Side-chain replacements in a minibinder against a Methanocella response regulator

The target was a putative response regulator from Methanocella, possibly a single domain of the full protein.

Target sequence: MDRLLIVDDNIELLCLYKKMLSVQGKYDIAGMAGNGRDAVIKYKKLKKKPDLVLMDVNMPELDGISAAREIRRYDRGAKIIFVTAEQVYNSDMPPELSGASILRKPFSRAEFIGAIKQALKKRLDDDKN

Starting binder, 86 residues: NDYDFDGLSLAELAQILIRLVESGQALLEDAILIFFFDMEDAIKNDPKDAEVYKKFRKEFLKKYPDEKDFFDDLEKNPDKYRKLLQ

Predicted starting complex, target first:
Amino acid sequence: MDRLLIVDDNIELLCLYKKMLSVQGKYDIAGMAGNGRDAVIKYKKLKKKPDLVLMDVNMPELDGISAAREIRRYDRGAKIIFVTAEQVYNSDMPPELSGASILRKPFSRAEFIGAIKQALKKRLDDDKN
Amino acid sequence: NDYDFDGLSLAELAQILIRLVESGQALLEDAILIFFFDMEDAIKNDPKDAEVYKKFRKEFLKKYPDEKDFFDDLEKNPDKYRKLLQ
């Protein structure tokens, strides 16, 4: 069962993510975080690393781009989807975030699950670089 | 686990979903599907939640009257939509 860390400062949106994932029965929520600093702390603290991080970009304390950079410095193989309403393009990403993907808000349940499945399936060669 | 959403009432979930739709964070039909199937489980555990659902459906359809046929089809044919969620 794939393990997800979900990160968004909108706690009600974390509820939505949990509800959408529960219907699938294929995913475990390894943790949740309400800001980028807590996301980094939780990623490092988990005894078994998450298989995927869903990371909001615009958050207090530490934004999602900065949090993802810190996670990737700790674990170069960390798989990340940025979930954002912001106009952020792959060309705007720092090099250490190569292979991270972007999911635009609002998204359908199908788009959400599809992005997760794609990110989990495709990453062996990208992880090795 | 700092975030325990299993204790939410049906009424609380409804307010969360409306706020998410109104703020552009969630799509309307996905919110309706999630609410409906959480309602099915809630009523099994507390039959009084059937009245909470009826009140909320009524208030929800004041805001989104075009969704009446979708709600009606969900109530009549829940297995059709349950398969789409899987």

The site on the target centered on a helical stretch from Ile11 to Gln24, which mixed nonpolar residues with the charged Glu12, Lys18 and Lys19. It also took in Met32 to Gly34, Lys42, the loop from Lys105 to Ser108, and Arg109. All structures and binding outcomes described here were computed, and none was measured. Each variant was built on the current lead, initially the starting binder, and compared with it.

Variant 1. L27I replaced a binder loop leucine that lay against target Pro106, Phe107 and Ser108. The computed result was essentially unaltered binding, and the replacement was not kept. Ile27 still met Phe107 and Ser108 but not Pro106, suggesting that this patch tolerated a differently branched side chain of the same size.

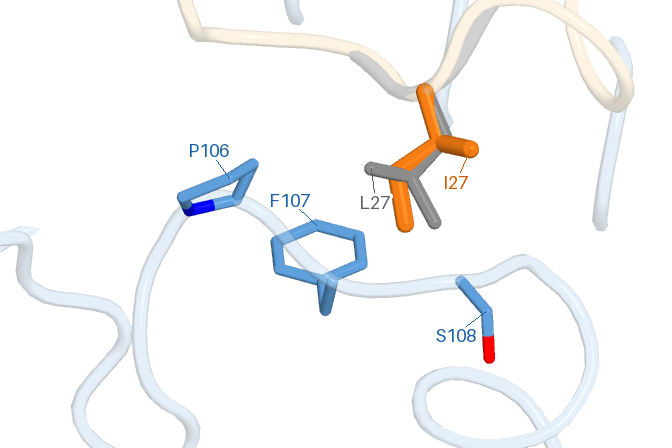
L27I beside target Pro106, Phe107 and Ser108, with the old side chain in gray, the new one in orange and target residues in blue. The close-ups each come from a single predicted structure, whose polar contacts are dashed; only those that persist from model to model count as bonds in the text.

Variant 2. L85M changed a residue in binder helix 5 that touched target Val23 and Arg109 and made a backbone hydrogen bond to Gln24. It was predicted to be favorable for binding and became the current lead. Met85 kept the same partners, so the contacts did not explain the gain. Its flexible, unbranched chain may have settled against them more easily.

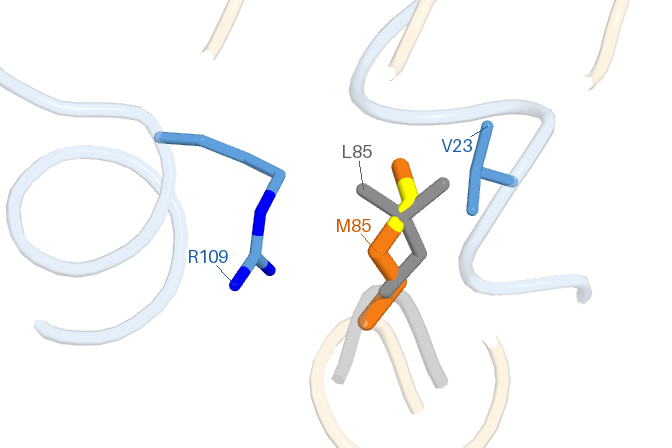
L85M with target Val23 and Arg109.

Variant 3. N1S altered the binder's first residue, which had no lasting contact with the target. In terms of predicted binding, it was neither a gain nor a loss, and the lead stood. Ser1 also stayed clear of the interface, so the choice of polar side chain here probably mattered little.

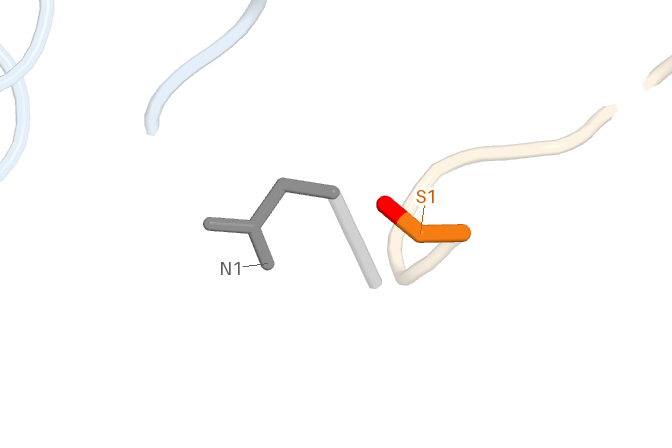
N1S, with the old binder overlaid on the new pose and no target residue near enough to draw.

Variant 4. L20H replaced a leucine in binder helix 1 that rested against target Glu12, Leu13 and Leu16. In silico, it lowered affinity sharply and was dropped. The complex could not be modelled with confidence, leaving the contacts of His20 uncertain. A flat, polar ring was plausibly a poor substitute for leucine's branched shape.

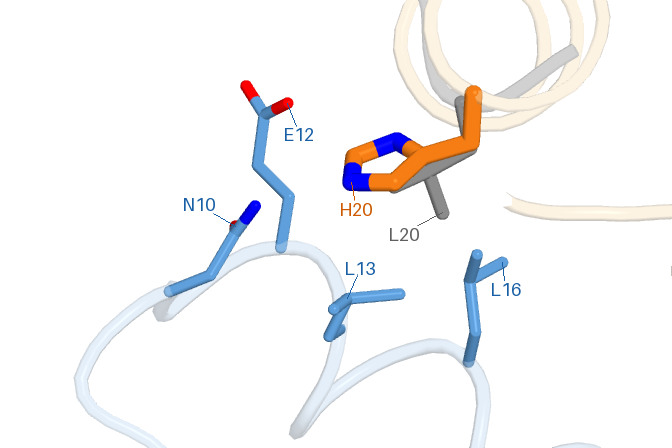
L20H with target Asn10, Glu12, Leu13 and Leu16.

Variant 5. Y3S changed a binder loop tyrosine that covered target Ile11, Leu14, Met32 and Ala33 and hydrogen-bonded to the Gly34 backbone. The predicted change in binding was a decrease, and the variant was set aside. Ser3 only grazed target Lys18. Binder Leu27 picked up target Pro106, but this apparently could not make up for uncovering a nonpolar patch.

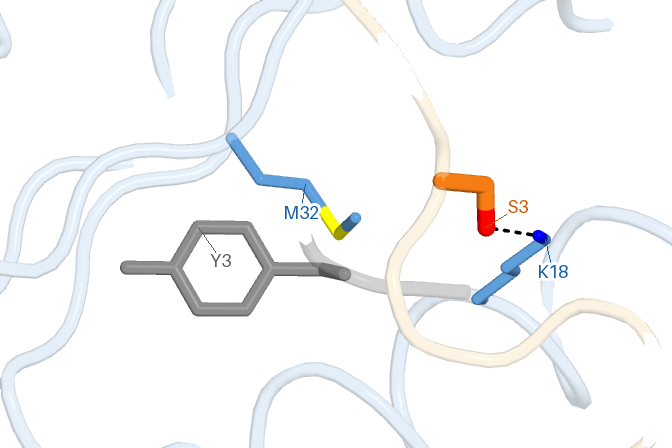
Y3S with target Lys18 and Met32, the old binder overlaid on the new pose.

Variant 6. L20K put a positive charge in place of the binder leucine that met target Glu12, Leu13 and Leu16. Engineered into the current lead, it greatly loosened modelled binding and was discarded. Lys20 formed a salt bridge with Glu12 and still touched Leu16, but left Leu13, while binder Met85 lost its hydrogen bond to target Gln24. An ion pair seemed unable to compensate for leucine's close fit.

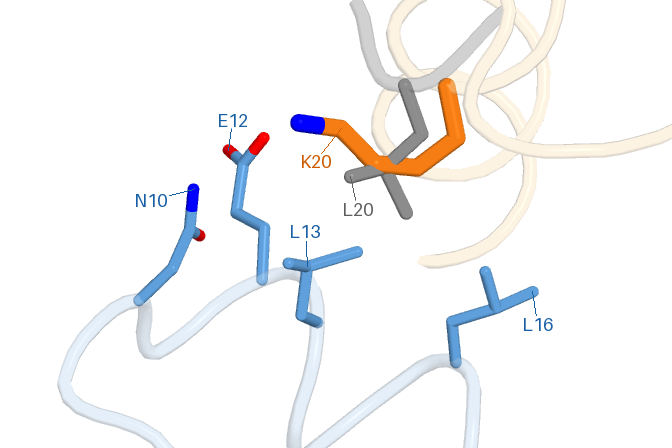
L20K with target Asn10, Glu12, Leu13 and Leu16.

Variant 7. L13Q replaced a leucine in binder helix 1 that leaned on target Lys19. The calculation gave much weaker binding, and the lead was unchanged. Gln13 made no persistent target contact, and binder Phe5 came away from target Ile11, Leu14 and Lys18, although binder Gln25 gained a hydrogen bond to target Lys105. The leucine may have helped position neighboring parts of the binder.

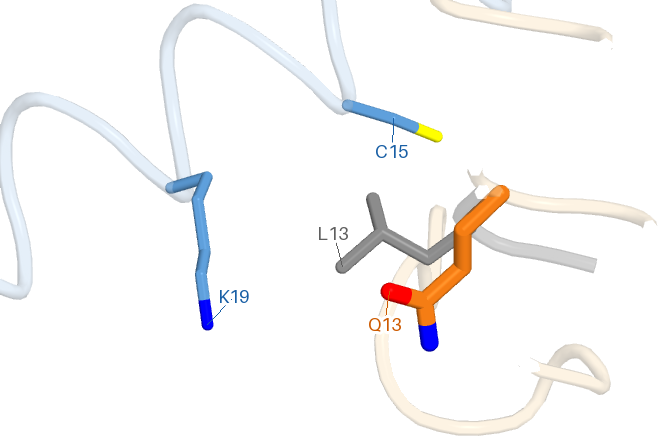
L13Q with target Cys15 and Lys19.

Variant 8. F5L changed a binder loop phenylalanine that sat among target Ile11, Leu14, Cys15, Lys18 and Met32. It was predicted to be unfavorable for binding and was not kept. Leu5 retained these contacts except Ile11. The smaller side chain probably spanned the patch less completely than the ring had.

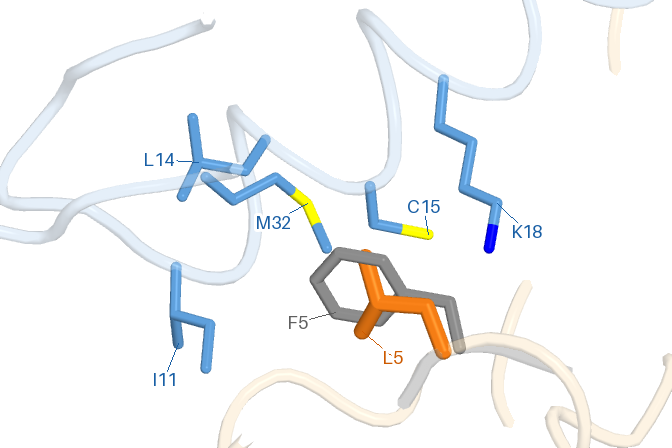
F5L with target Ile11, Leu14, Cys15, Lys18 and Met32.

Variant 9. F5Q placed an amide at the same binder position, where the ring had reached from target Ile11 to Met32. For predicted binding, this was a large step backward from the current lead, which stayed in place. Gln5 merely brushed target Lys18, though binder Tyr3 gained contact with target Gly34. The order of phenylalanine, leucine, then glutamine suggested that both size and nonpolar character counted.

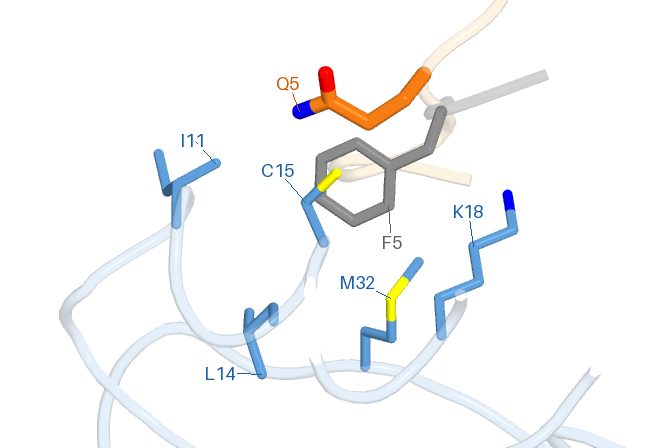
F5Q with target Ile11, Leu14, Cys15, Lys18 and Met32.

Variant 10. A26W enlarged a binder loop alanine that only just reached target Leu16. In silico, affinity hardly changed, and the replacement was not adopted. Trp26 contacted target Leu13, Leu16, Tyr17, Met20, Phe107 to Arg109, and Phe112, and a few contacts appeared elsewhere. However, binder Ile34 left target Lys19, and binder Met85 lost target Val23 and Gln24. Accommodating the bulky ring may have cost as much as it gained.

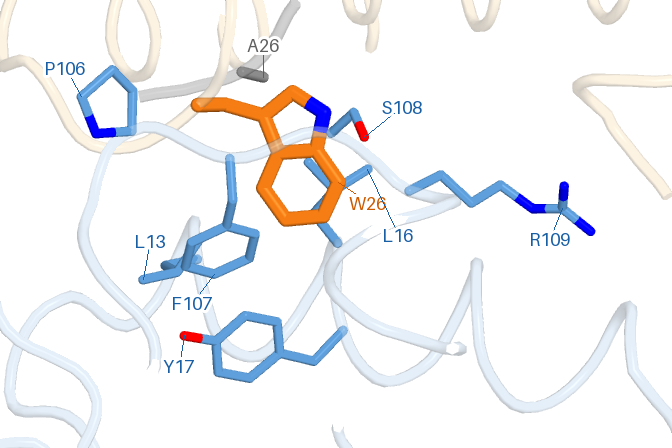
A26W with target Leu13, Leu16, Tyr17 and Pro106 to Arg109.

Variant 11. Q25L replaced a binder loop glutamine that lay against target Leu13. The predicted change in binding was an increase, and this variant became the current lead. Leu25 touched the same residue and no other. The likely benefit was a better chemical match, with a hydrocarbon instead of an amide facing the target leucine.

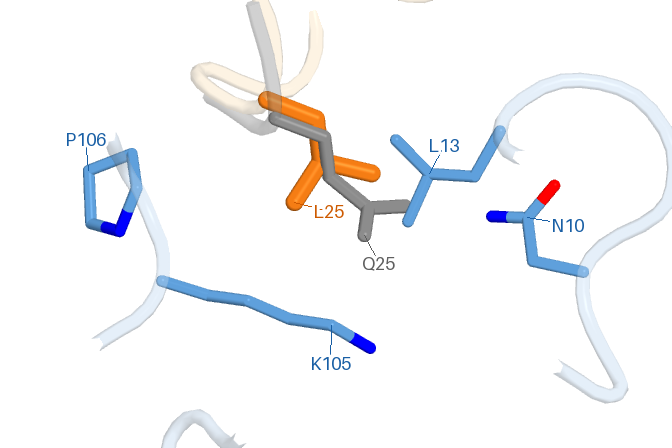
Q25L with target Asn10, Leu13, Lys105 and Pro106.

Variant 12. Y3F removed the hydroxyl from the binder tyrosine that covered target Ile11, Leu14, Met32 and Ala33 and bonded to Gly34. Introduced into the current lead, it preserved predicted binding and was not carried forward. Phe3 kept the nonpolar contacts without the hydrogen bond, and binder Leu25 lost touch with target Leu13. Together with Y3S, this pointed to the ring as the useful part of tyrosine.

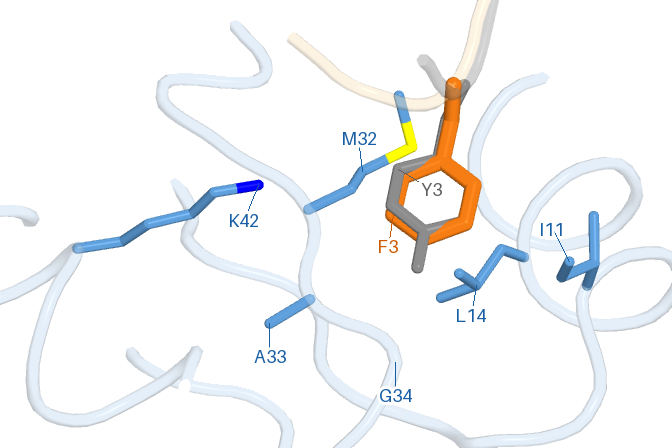
Y3F with target Ile11, Leu14, Met32, Ala33, Gly34 and Lys42.

Variant 13. L17F changed a leucine in binder helix 1 that was in marginal contact with target Leu16. Computed binding was weaker, and the variant was dropped. Phe17 pressed against target Leu16 and Lys19, and binder Ile34 reached target Met20. Binder Leu25 left target Leu13, but that had also happened with the neutral Y3F. The contacts offered no clear explanation, though crowding by the ring was possible.

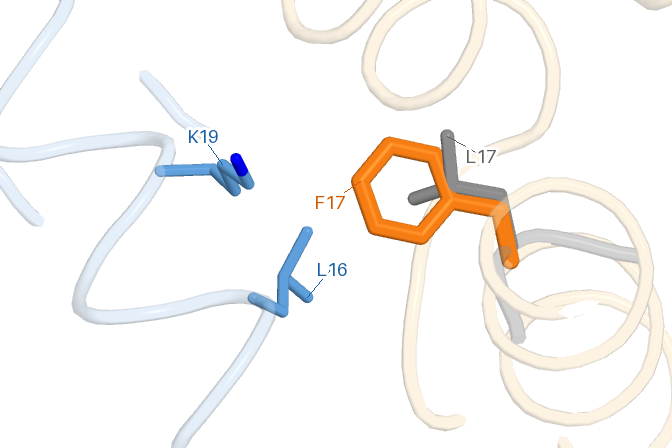
L17F with target Leu16 and Lys19.

Variant 14. L13Y put an aromatic ring in place of the binder leucine next to target Lys19. It was predicted to be strongly unfavorable and was discarded. Tyr13 touched target Cys15 and Lys19, while binder Ile34 shifted from Lys19 to target Met20, and binder Asp38 no longer lay against Lys19. As with glutamine, other contacts were disturbed, suggesting that the position needed a compact nonpolar residue.

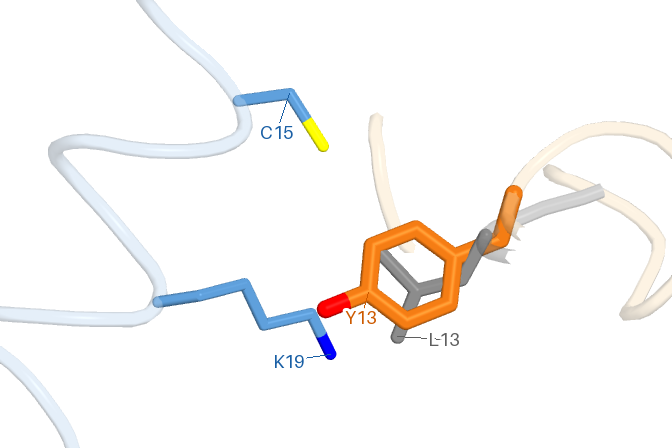
L13Y with target Cys15 and Lys19.

Variant 15. I34E replaced an isoleucine in binder helix 2 that rested on target Lys19. In terms of modelled binding, it fell behind the current lead and was not kept. Glu34 touched target Leu16 and formed its salt bridge with Arg109 instead of Lys19. Elsewhere, binder Leu27 gained target Pro106 and binder Leu25 lost target Leu13. Placing a carboxylate beside nonpolar surface probably cost more than the ion pair returned.

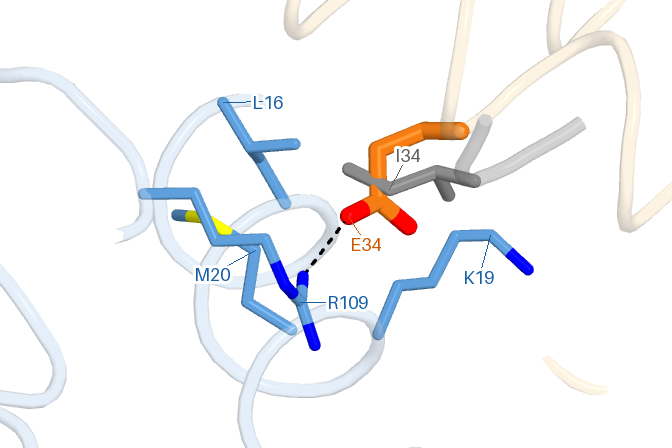
I34E with target Leu16, Lys19, Met20 and Arg109.

Variant 16. D38N neutralized an aspartate in binder helix 2 that lay against target Lys19 and formed a salt bridge with it. In silico, it lowered affinity, and the lead stood. Asn38 only skimmed target Lys19 and Val23, while binder Ile34 gained target Met20 and binder Leu25 lost target Leu13. Since asparagine and aspartate are similar in size, the missing charge was the likely cause.

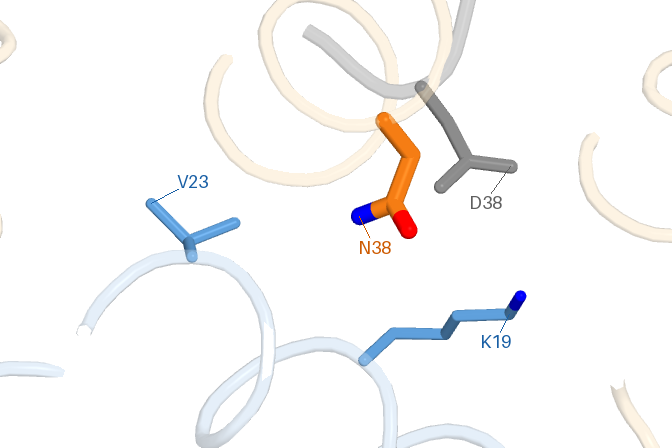
D38N with target Lys19 and Val23.

Variant 17. L20M exchanged the binder leucine facing target Glu12, Leu13 and Leu16 for another nonpolar residue. The predicted change in binding was a large decrease, and the variant was set aside. Met20 kept all those partners, and only the often-lost contact of binder Leu25 with target Leu13 disappeared, so the contacts did not account for the drop. Taken with histidine and lysine, the result implied a need for leucine's particular shape.

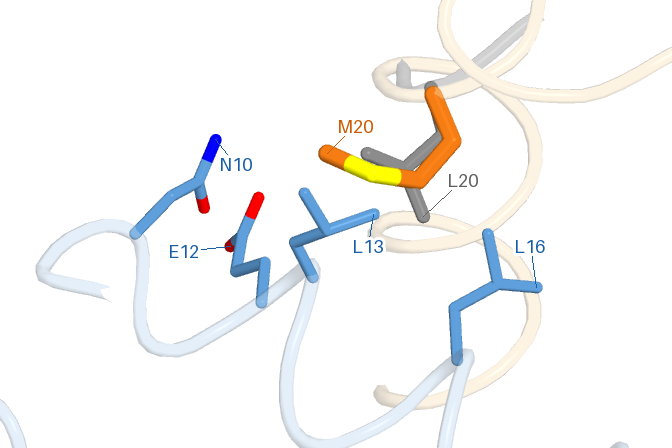
L20M with target Asn10, Glu12, Leu13 and Leu16.

Variant 18. I43A shortened an isoleucine in binder helix 2 that made no regular contact with the target. Engineered into the current lead, it tightened predicted binding and was kept. Ala43 was likewise away from the target. Binder Ile16, Arg19 and Leu25 gained packing against target Cys15, Glu12 and Lys105, respectively, while binder Leu13 and Asp38 lost it against target Lys19, as did binder Met85 against target Arg109. The effect was presumably indirect, perhaps a resettling of the binder's helices.

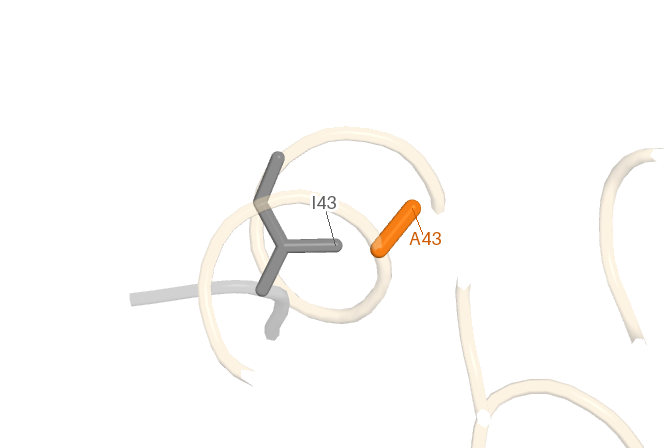
I43A, with the old binder overlaid on the new pose and no target residue near enough to draw.

The best design overall carried Q25L+I43A+L85M. It was predicted to bind far better than the starting binder, and its interface was modelled with confidence.

Final binder: NDYDFDGLSLAELAQILIRLVESGLALLEDAILIFFFDMEDAAKNDPKDAEVYKKFRKEFLKKYPDEKDFFDDLEKNPDKYRKLMQ

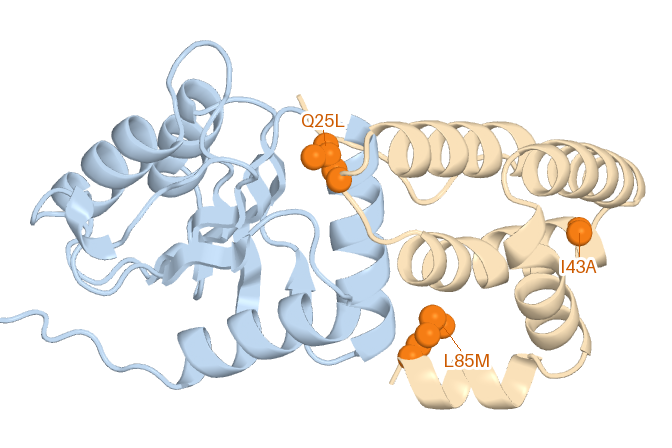
The whole final complex, with the target in pale blue, the binder in pale orange and the side chains that differ from the start as orange spheres.

The predictions favored aromatic rings at binder positions 3 and 5, covering the target patch around Ile11, Leu14 and Met32. Tyrosine or phenylalanine served at 3, and phenylalanine did best at 5. They favored leucine specifically at binder position 20, against target Leu13 and Leu16, and at binder position 13, where its role may have been structural. Binder positions 25, 27 and 34 suited aliphatic side chains, with methionine preferred at 85 and alanine at 43, away from the interface.

Among the charges, the predictions favored binder Asp38 opposite target Lys19. Binder Asp2, Asp6 and Arg19 paired with target Lys42, Lys18 and Glu12, respectively, and binder Phe35 lay against target Cys15, Leu16 and Lys19, but these positions were not varied. The changes to avoid were small or polar residues in place of the aromatic rings, nonpolar contacts traded for new salt bridges, and bulky rings at binder positions 13 and 17. Extra contacts alone, even the broad set made by tryptophan at binder position 26, did not ensure better predicted binding.